Student: The target is a bacterial ester cyclase, or possibly one domain of it: MTNKEIVTQFFMDGYVHLNFNNLLNIIAEDYLDHSPCAARSNKECIDILKNTAANFSNMQIKICDLIEETDKVAVRVLFSCKHTGVIFNIPATNKNIQFEALEIFRISNGKIVESWGYWPDMSIKEQVMS

The starting design is an 89-residue minibinder: DDEDEELYEEVMRIYKAAVAAAREVKRSFANGDDEEAARLQATQVLQSFRFAYQSIQYAKAQGQPISEDLEELAEAIAEEFEEVRRLMQ

Modelled complex:
């Protein structure tokens, strides 16, 4: 798999197909998400993805930009989903929401080893509370 | 400062709710409840702490002056986050 294909598979298996066991093959065991208070292993990353799957339904993604330079892939992803669980201490509202996220992934030996993410939590909160 | 006070009240509300939920998560792990369910609940609590923490960091990034009270709250949130995260180790 190319580095772009690995990143694409991460979003497809993690958000759309919910094939979490497949993610153990493409995310390094010592994976580090550089966001504050974020995942420090592939298992923690999968825990977060499972939580997302428990709280949103009808998840669709569009990979808007996918840019590779050396061992890094930058991606801009558009998410469309329905708020059906508890997020940010807010019970299900059944509202449809849409937002973009930005990630830079570093890939080593065919696995995602670290990432830098920018996710619009305030916009998500505003949409579910509107 | 009105913006600082509004942010503090919002973050404190989230923090208090997350601490209460964290107490239930700690009880579930101590009782040996269903591990998969306890991990899901813990992850949800961690995401609430992360959101509260990042609300303060976002205001800083936008140039808002941050009071000592908000800095102390950010530190308290980070400490609670690590405490809950350790339950899943």
């Amino acid at each position: 798999m190319t580095n772009k294909e690995i990143v694409t598979q991460f979003f497809m298996d993690g958000y759309v197909h919910l094939n979490f066991n497949n993610l153990l093959n493409i995310i390094a065991e010592d994976y580090l998400d550089h966001s504050p208070c974020a995942a420090r292993s592939n298992k923690e990353c999968i825990d977060i993805l499972k939580n997302t799957a428990a709280n949103f339904s009808n998840m669709q993604i569009k990979i808007c930009d996918l840019i590779e330079e050396t061992d890094k892939v930058a991606v801009r992803v558009l998410f469309s989903c329905k708020h059906t669980g508890v997020i940010f201490n807010i019970p299900a509202t059944n509202k449809n929401i849409q937002f973009e996220a930005l990630e830079i992934f570093r890939i080593s030996n065919g696995k995602i080893v670290e990432s830098w993410g920018y996710w619009p939590d305030m916009s998500i909160k505003e949409q579910v509370m509107s | 400062d009105d913006e600082d006070e509004e942010l503090y009240e919002e973050v404190m509300r989230i923090y208090k709710a997350a601490v209460a939920a964290a107490r239930e998560v700690k009880r579930s792990f101590a009782n040996g409840d269903d591990e998969e369910a306890a991990r899901l609940q813990a992850t949800q609590v961690l995401q609430s702490f992360r959101f509260a923490y990042q609300s303060i960091q976002y205001a800083k990034a936008q140039g808002q002056p941050i009071s000592e009270d908000l800095e102390e709250l950010a530190e308290a949130i980070a400490e609670e986050f690590e405490e809950v995260r350790r339950l899943m180790q």

Where do they meet?

Tutor: The binder lies mainly with its second and third helices against the target's loop from Ser35 to Arg40, the helix bearing Glu44 through Ala54, a loop around Phe88, and the helix bearing Asp121, Met122 and Lys125. All structures and outcomes here are computed predictions, not measurements. Each trial alters the best design so far, which we call the template.

Student: Phe81, in the binder's third helix, rests against the target's Cys37. Does p.Phe81Tyr undermine what the template does well?

Tutor: No, it is predicted to keep pace, so the template stays. Tyr81 preserves the packing and hydrogen-bonds to the backbone of target Cys37, without a clear benefit.

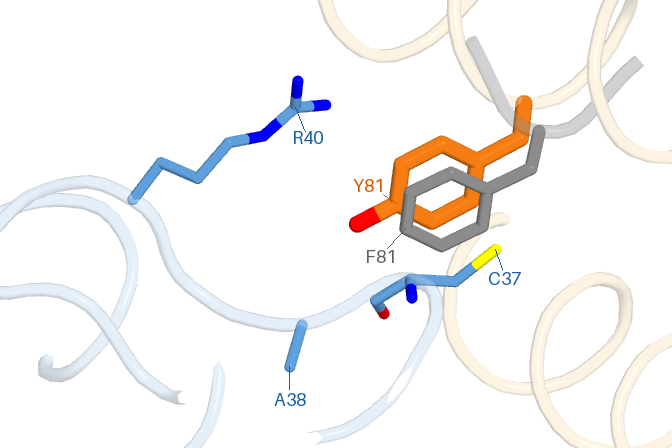
The p.Phe81Tyr change beside target Cys37, Ala38 and Arg40, with the old side chain gray, the new one orange and target residues blue. Here and below, any dashes link polar atoms that lie close in one sampled model; the text goes by what most predictions agree on, which may be fewer bonds.

Student: Glu10, in the first helix, pairs with target Lys125, while Phe51, in the second, nestles among target Phe88, Asp121, Met122 and Lys125. Does p.Glu10Asp/p.Phe51Glu tend to improve or spoil binding?

Tutor: It tends to spoil predicted binding, and no reliable complex emerges. Putting a carboxylate on a largely greasy patch near target Asp121 could be costly, but so could shortening the salt-bridging side chain.

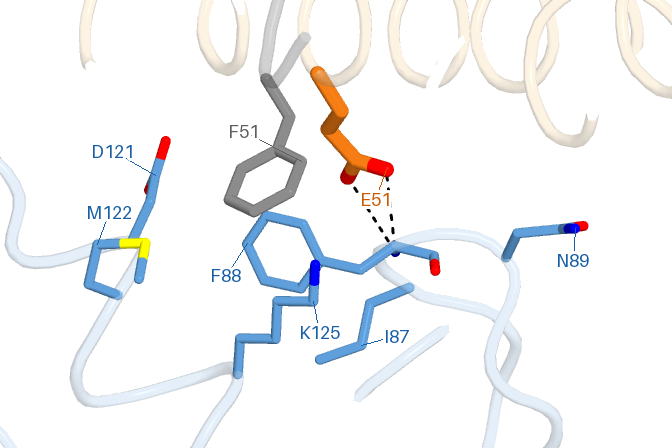
The p.Phe51Glu change among target Phe88, Asp121, Met122 and Lys125.

Student: Arg85, in the third helix, forms a salt bridge with target Glu44 and lies against target Arg40 despite their like charges. Would p.Arg85Met be a step backward?

Tutor: Yes, predicted binding worsens sharply, and the binder's placement becomes uncertain. Methionine offers target Glu44 neither charge nor a hydrogen-bond donor, which probably outweighs any relief from repulsion.

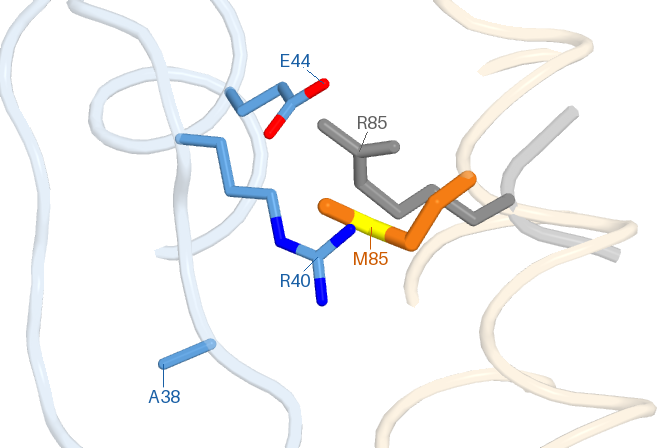
The p.Arg85Met change near target Ala38, Arg40 and Glu44.

Student: Back to Phe81, against target Cys37. Does the p.Phe81Leu variant hold on more tightly?

Tutor: Seemingly not; its modelled grip stays similar, and we keep phenylalanine. Leucine covers target Cys37 too, so a ring appears optional. Elsewhere, Arg85 gains a hydrogen bond to that cysteine's backbone, while Gln89 loses its bond to target Glu44.

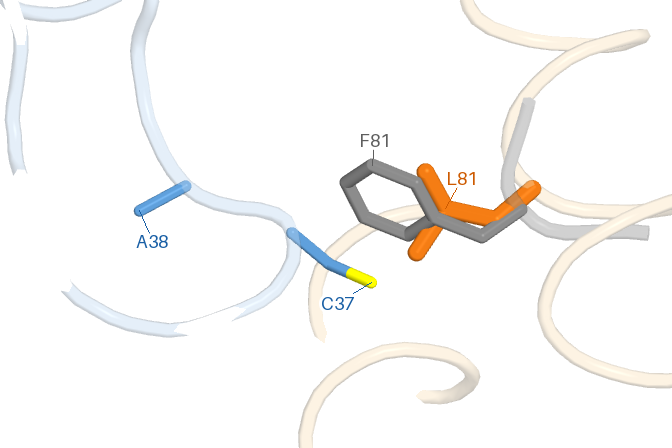
The p.Phe81Leu change beside target Cys37 and Ala38.

Student: In the second helix, Arg50 leans on target Cys37 and Ser55 grazes target Met122. Following p.Arg50Lys/p.Ser55Thr, how does the binder compare?

Tutor: It is predicted to bind better, and becomes the template. Lys50 still leans on target Cys37, and Thr55 makes no consistent contact. The contacts don't explain the gain, and neither change can be credited alone.

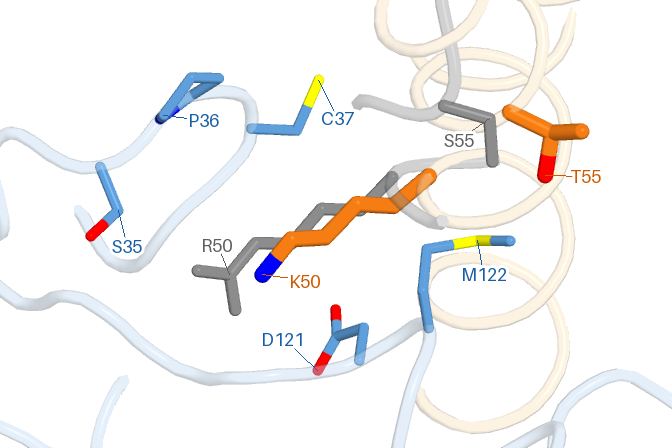
The p.Arg50Lys/p.Ser55Thr changes near target Pro36, Cys37, Asp121 and Met122.

Student: On that same helix, Leu40 covers target Asn51 and Ala54, and Thr43 fits against target Asp47, Ile48 and Asn51. How would you characterise the impact of p.Leu40Ala/p.Thr43Ile on the bound state?

Tutor: The computed bound state is greatly destabilised, with no dependable arrangement. Alanine may leave a gap, or isoleucine may crowd a partly polar spot that suits threonine.

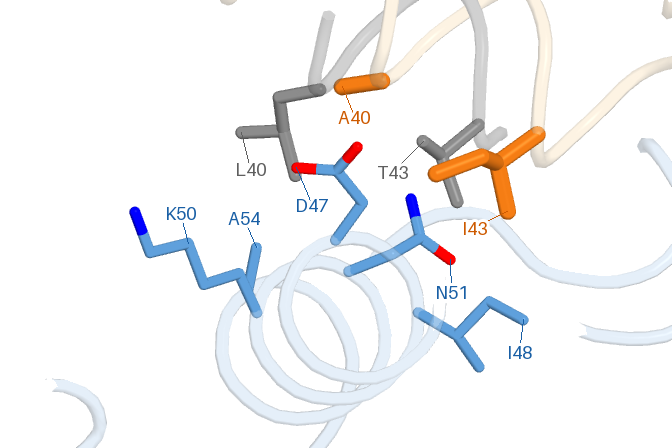
The p.Leu40Ala/p.Thr43Ile changes facing target Asp47, Ile48, Asn51 and Ala54.

Student: Thr43 has those same neighbours, and in this template Arg85 bonds to the backbone of target Ala38 besides meeting target Arg40 and Glu44. Does p.Thr43Lys/p.Arg85Tyr undermine the template?

Tutor: Yes, severely in the prediction, which settles on no trustworthy complex. Lysine could be too long for threonine's niche, and tyrosine gives up the charge pairing with target Glu44. Either might be responsible.

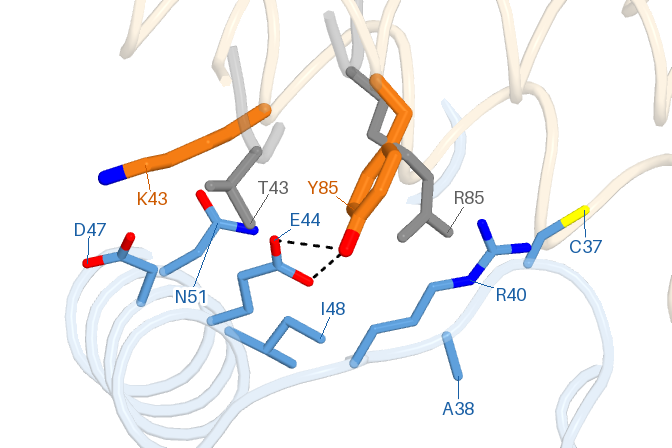
The p.Thr43Lys/p.Arg85Tyr changes near target Arg40, Glu44, Asp47, Ile48 and Asn51.

Student: In the second helix, Gln47 brushes target Ile48 and Asn51, and Gln54 brushes target Pro36 and Asp121. Does p.Gln47Met/p.Gln54Asn improve or spoil binding?

Tutor: It seems to do neither in the model, so both glutamines stay. Met47 settles onto target Ile48, Asn54 remains at the fringe, and the binder's Tyr53 picks up target Cys37. The added packing apparently buys little.

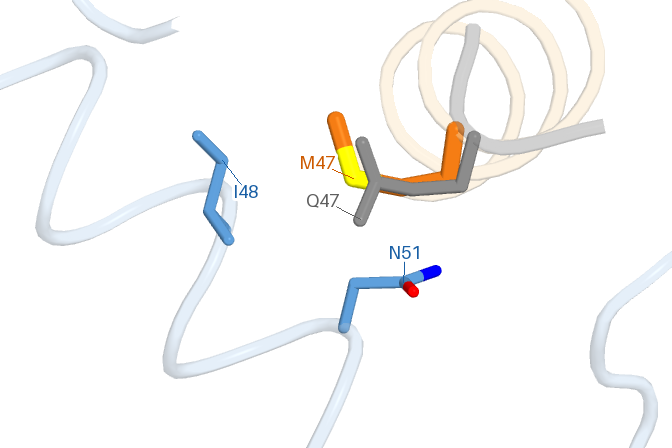
The p.Gln47Met change beside target Ile48 and Asn51.

Student: Phe51 now sits against target Phe88 and Lys125, and Arg85 against target Ala38, Arg40 and Glu44. Would p.Phe51Tyr/p.Arg85Gln be a step backward?

Tutor: Yes, a large predicted one, leaving the docking unresolved. The added hydroxyl may be awkward to bury, and glutamine cannot form a salt bridge, but their effects cannot be separated.

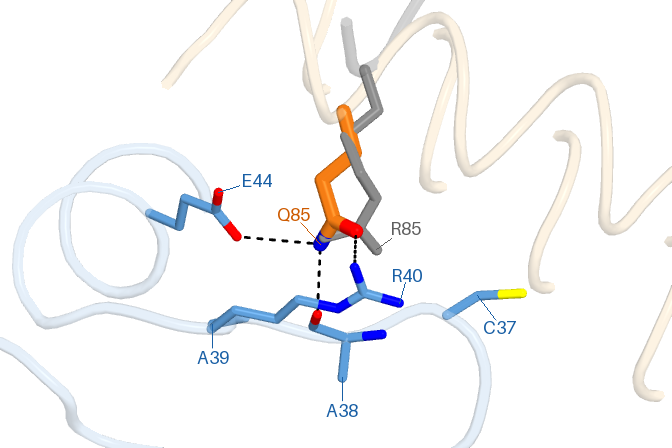
The p.Arg85Gln change near target Ala38, Arg40 and Glu44.

Student: Leu70, in the third helix, makes no lasting contact with the target. Does the p.Leu70Val variant hold on more tightly?

Tutor: Seemingly not; the expected grip is similar, and the template stands. Valine also stays clear of the target, which probably explains the indifference.

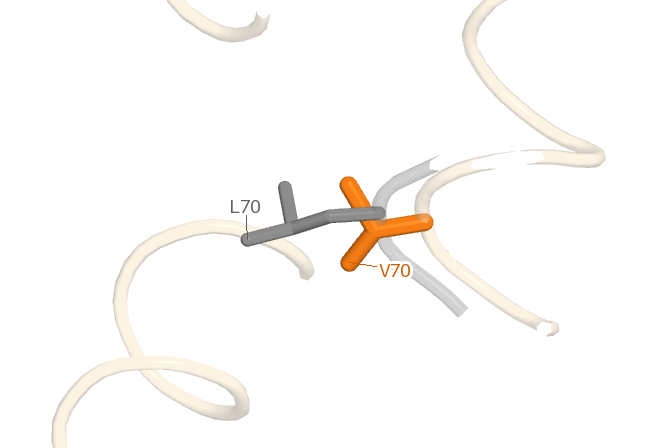
The p.Leu70Val change, with no target residue close enough to draw.

Student: Arg85 still meets target Ala38, Arg40 and Glu44, and Gln89, at the binder's tail, just reaches that glutamate. Following p.Arg85His/p.Gln89Tyr, how does binding compare?

Tutor: It is predicted to be comparable, so neither is adopted. His85 lies against target Arg40 and Glu44, hydrogen-bonding to the latter. Tyr89 rests on target Glu44 and hydrogen-bonds to target Asp47, which the binder's Met88 stops touching. These polar contacts may together make up for the lost salt bridge.

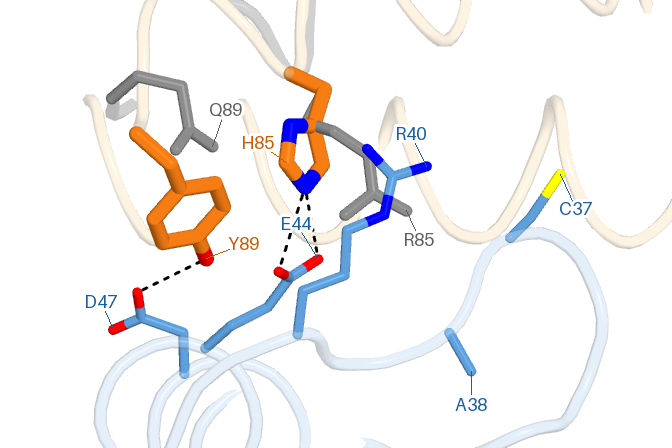
The p.Arg85His/p.Gln89Tyr changes near target Arg40, Glu44 and Asp47.

Student: Ser48, in the second helix, skims target Asn89, and Gln54 skims target Pro36 and Asp121. What does p.Ser48Thr/p.Gln54Lys do to the bound state?

Tutor: The modelled bound state is stabilised, and this becomes the template. Lys54 forms a salt bridge with target Asp121, while Thr48 only grazes target Phe88 and Asn89. Gln47 also gains packing against target Ile48, and Tyr53 against target Pro36 and Cys37. The new charge pair is an appealing explanation, though it isn't tested alone.

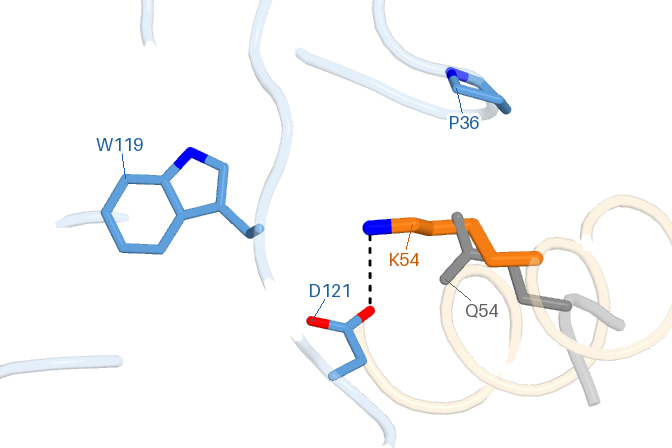
The p.Gln54Lys change near target Pro36, Trp119 and Asp121.

Student: In the third helix, Glu82 pairs with target Arg40, while Arg85 lies along that arginine and pairs with target Glu44. Does p.Glu82Asp/p.Arg85Gln undermine the template?

Tutor: Yes, predicted binding weakens. Asp82 has no stable contact, presumably falling short. Gln85 hydrogen-bonds to target Arg40, Glu44 and the Ala38 backbone, so glutamine can fit here, but those bonds apparently don't repay the lost salt bridges.

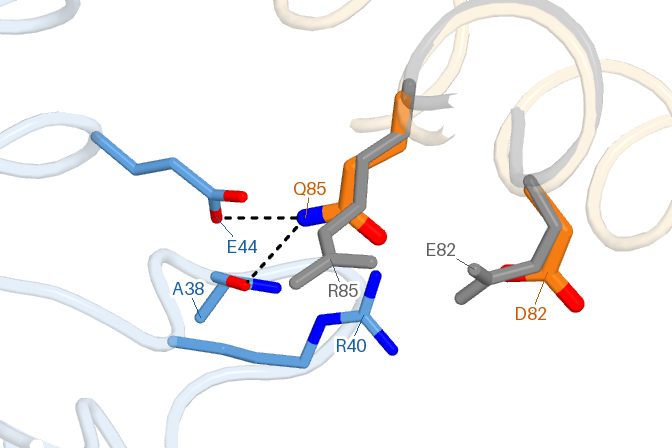
The p.Glu82Asp/p.Arg85Gln changes near target Ala38, Arg40 and Glu44.

Student: Tyr53, in the second helix, covers target Pro36 and Cys37, and Arg85 spans target Arg40 and Glu44. Does p.Tyr53Phe/p.Arg85Lys improve or spoil binding?

Tutor: It tends to spoil it in the model. Phe53 hardly reaches target Cys37. Lys85 keeps the salt bridge but not arginine's packing, and Gln89 loses its hydrogen bond to target Glu44. Conserving charge and ring is apparently not enough, though either change could be the cause.

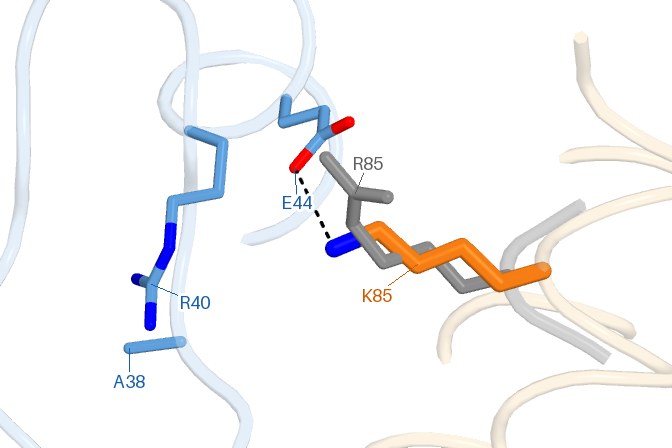
The p.Arg85Lys change near target Ala38, Arg40 and Glu44.

Student: Lys54 pairs with target Asp121, and Arg85 with target Glu44. Would p.Lys54Trp/p.Arg85Pro be a step backward?

Tutor: Yes, expected binding worsens greatly, and no convincing complex forms. Both positive charges disappear, tryptophan adds bulk, and proline may distort the third helix.

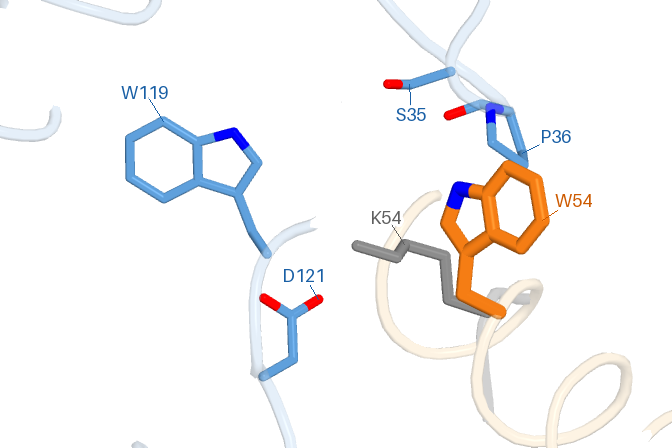
The p.Lys54Trp variant laid onto the earlier design's pose, near target Pro36, Trp119 and Asp121.

Student: Phe81 still rests on target Cys37. In the present template, does p.Phe81Tyr hold on more tightly?

Tutor: Seemingly yes, by prediction, and it becomes the template. Tyr81 keeps the packing and now hydrogen-bonds to the backbone of both target Cys37 and Ala38. The same change was neutral earlier, so the intervening changes may position its hydroxyl better against this loop.

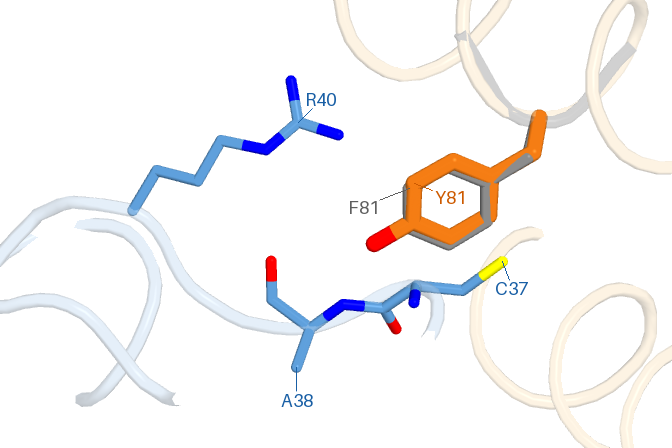
The p.Phe81Tyr change beside target Cys37, Ala38 and Arg40.

Student: Glu3, in the first helix, has no regular target partner, and Gln47 lies against target Ile48. Following p.Glu3Ala/p.Gln47Met, how does the binder compare?

Tutor: It is predicted to bind worse. Ala3 also lacks a partner, and Met47 touches the same isoleucine, so the contacts leave the loss unexplained. Methionine here was tolerated in an earlier pairing, so it cannot simply be blamed.

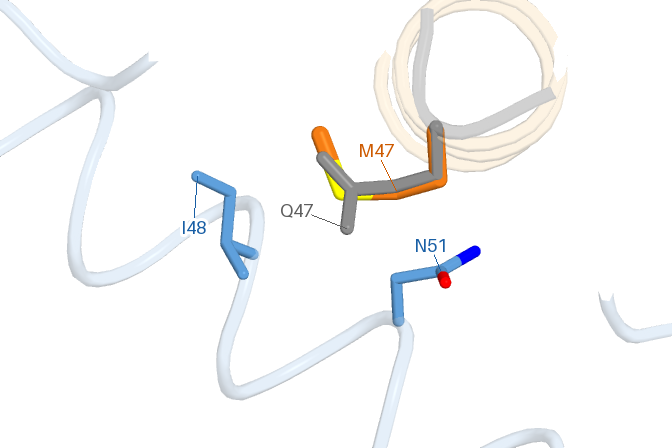
The p.Gln47Met change beside target Ile48 and Asn51.

Student: In the second helix, Glu36 now only brushes target Lys50, while Thr55 has come to rest on target Met122. How does p.Glu36His/p.Thr55Val affect the bound state?

Tutor: It is strongly destabilised in the prediction, with the binder's position left in doubt. Histidine removes a negative charge near a lysine, and valine replaces a hydroxyl with a methyl. Either could matter, but such modest contacts hardly explain so large a loss.

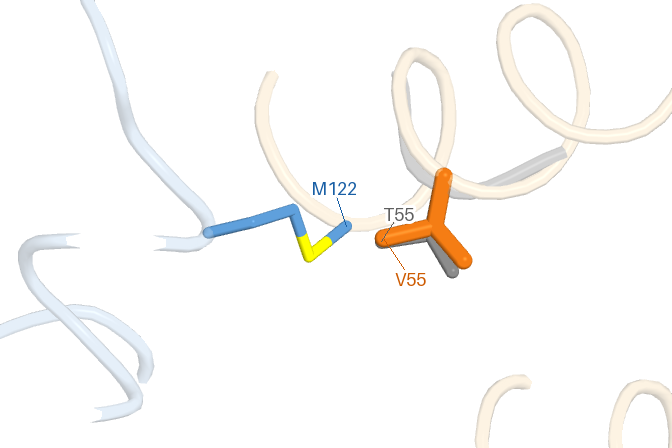
The p.Thr55Val variant laid onto the earlier design's pose, beside target Met122.

Student: Which design comes out best?

Tutor: The one carrying p.Ser48Thr/p.Arg50Lys/p.Gln54Lys/p.Ser55Thr/p.Phe81Tyr. It is predicted to bind far better than the start, with a confidently modelled interface: DDEDEELYEEVMRIYKAAVAAAREVKRSFANGDDEEAARLQATQVLQTFKFAYKTIQYAKAQGQPISEDLEELAEAIAEEYEEVRRLMQ

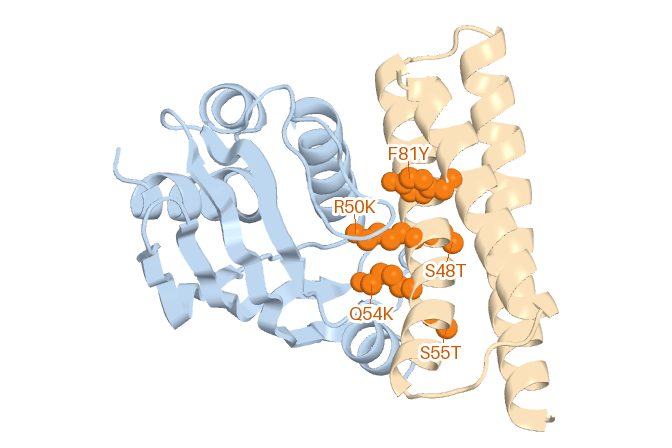
The whole final complex, with the target pale blue, the binder pale orange and side chains that differ from the start as orange spheres.

Student: What does this target want from a binder?

Tutor: The predictions favor long, complementary charges: binder Arg85 to target Glu44, Glu82 to target Arg40, and Lys54 to target Asp121. Glu10 and Arg39 likewise pair with target Lys125 and Asp47. Arg85 has the most direct support, although histidine keeps pace when accompanied by Tyr89.

They also favor close packing between those charges. Binder Phe51 supplies a nonpolar ring for the patch around target Phe88 and Met122, with Thr55 alongside. Hydrophobic Leu40 and small, polar Thr43 fit the target helix around Asn51. Binder Lys50, Tyr53 and Tyr81 cover the target's Pro36 to Ala38 loop, where the hydroxyl of Tyr81 finds backbone partners and helps once the other changes are present.

They argue against methionine or proline at binder position 85, shorter acids at 10 and 82, added polarity at 51, a smaller residue at 40, a larger one at 43, and replacing Glu36 and Thr55 together. Apart from methionine at 85, these warnings come from paired changes, so each position's share remains uncertain.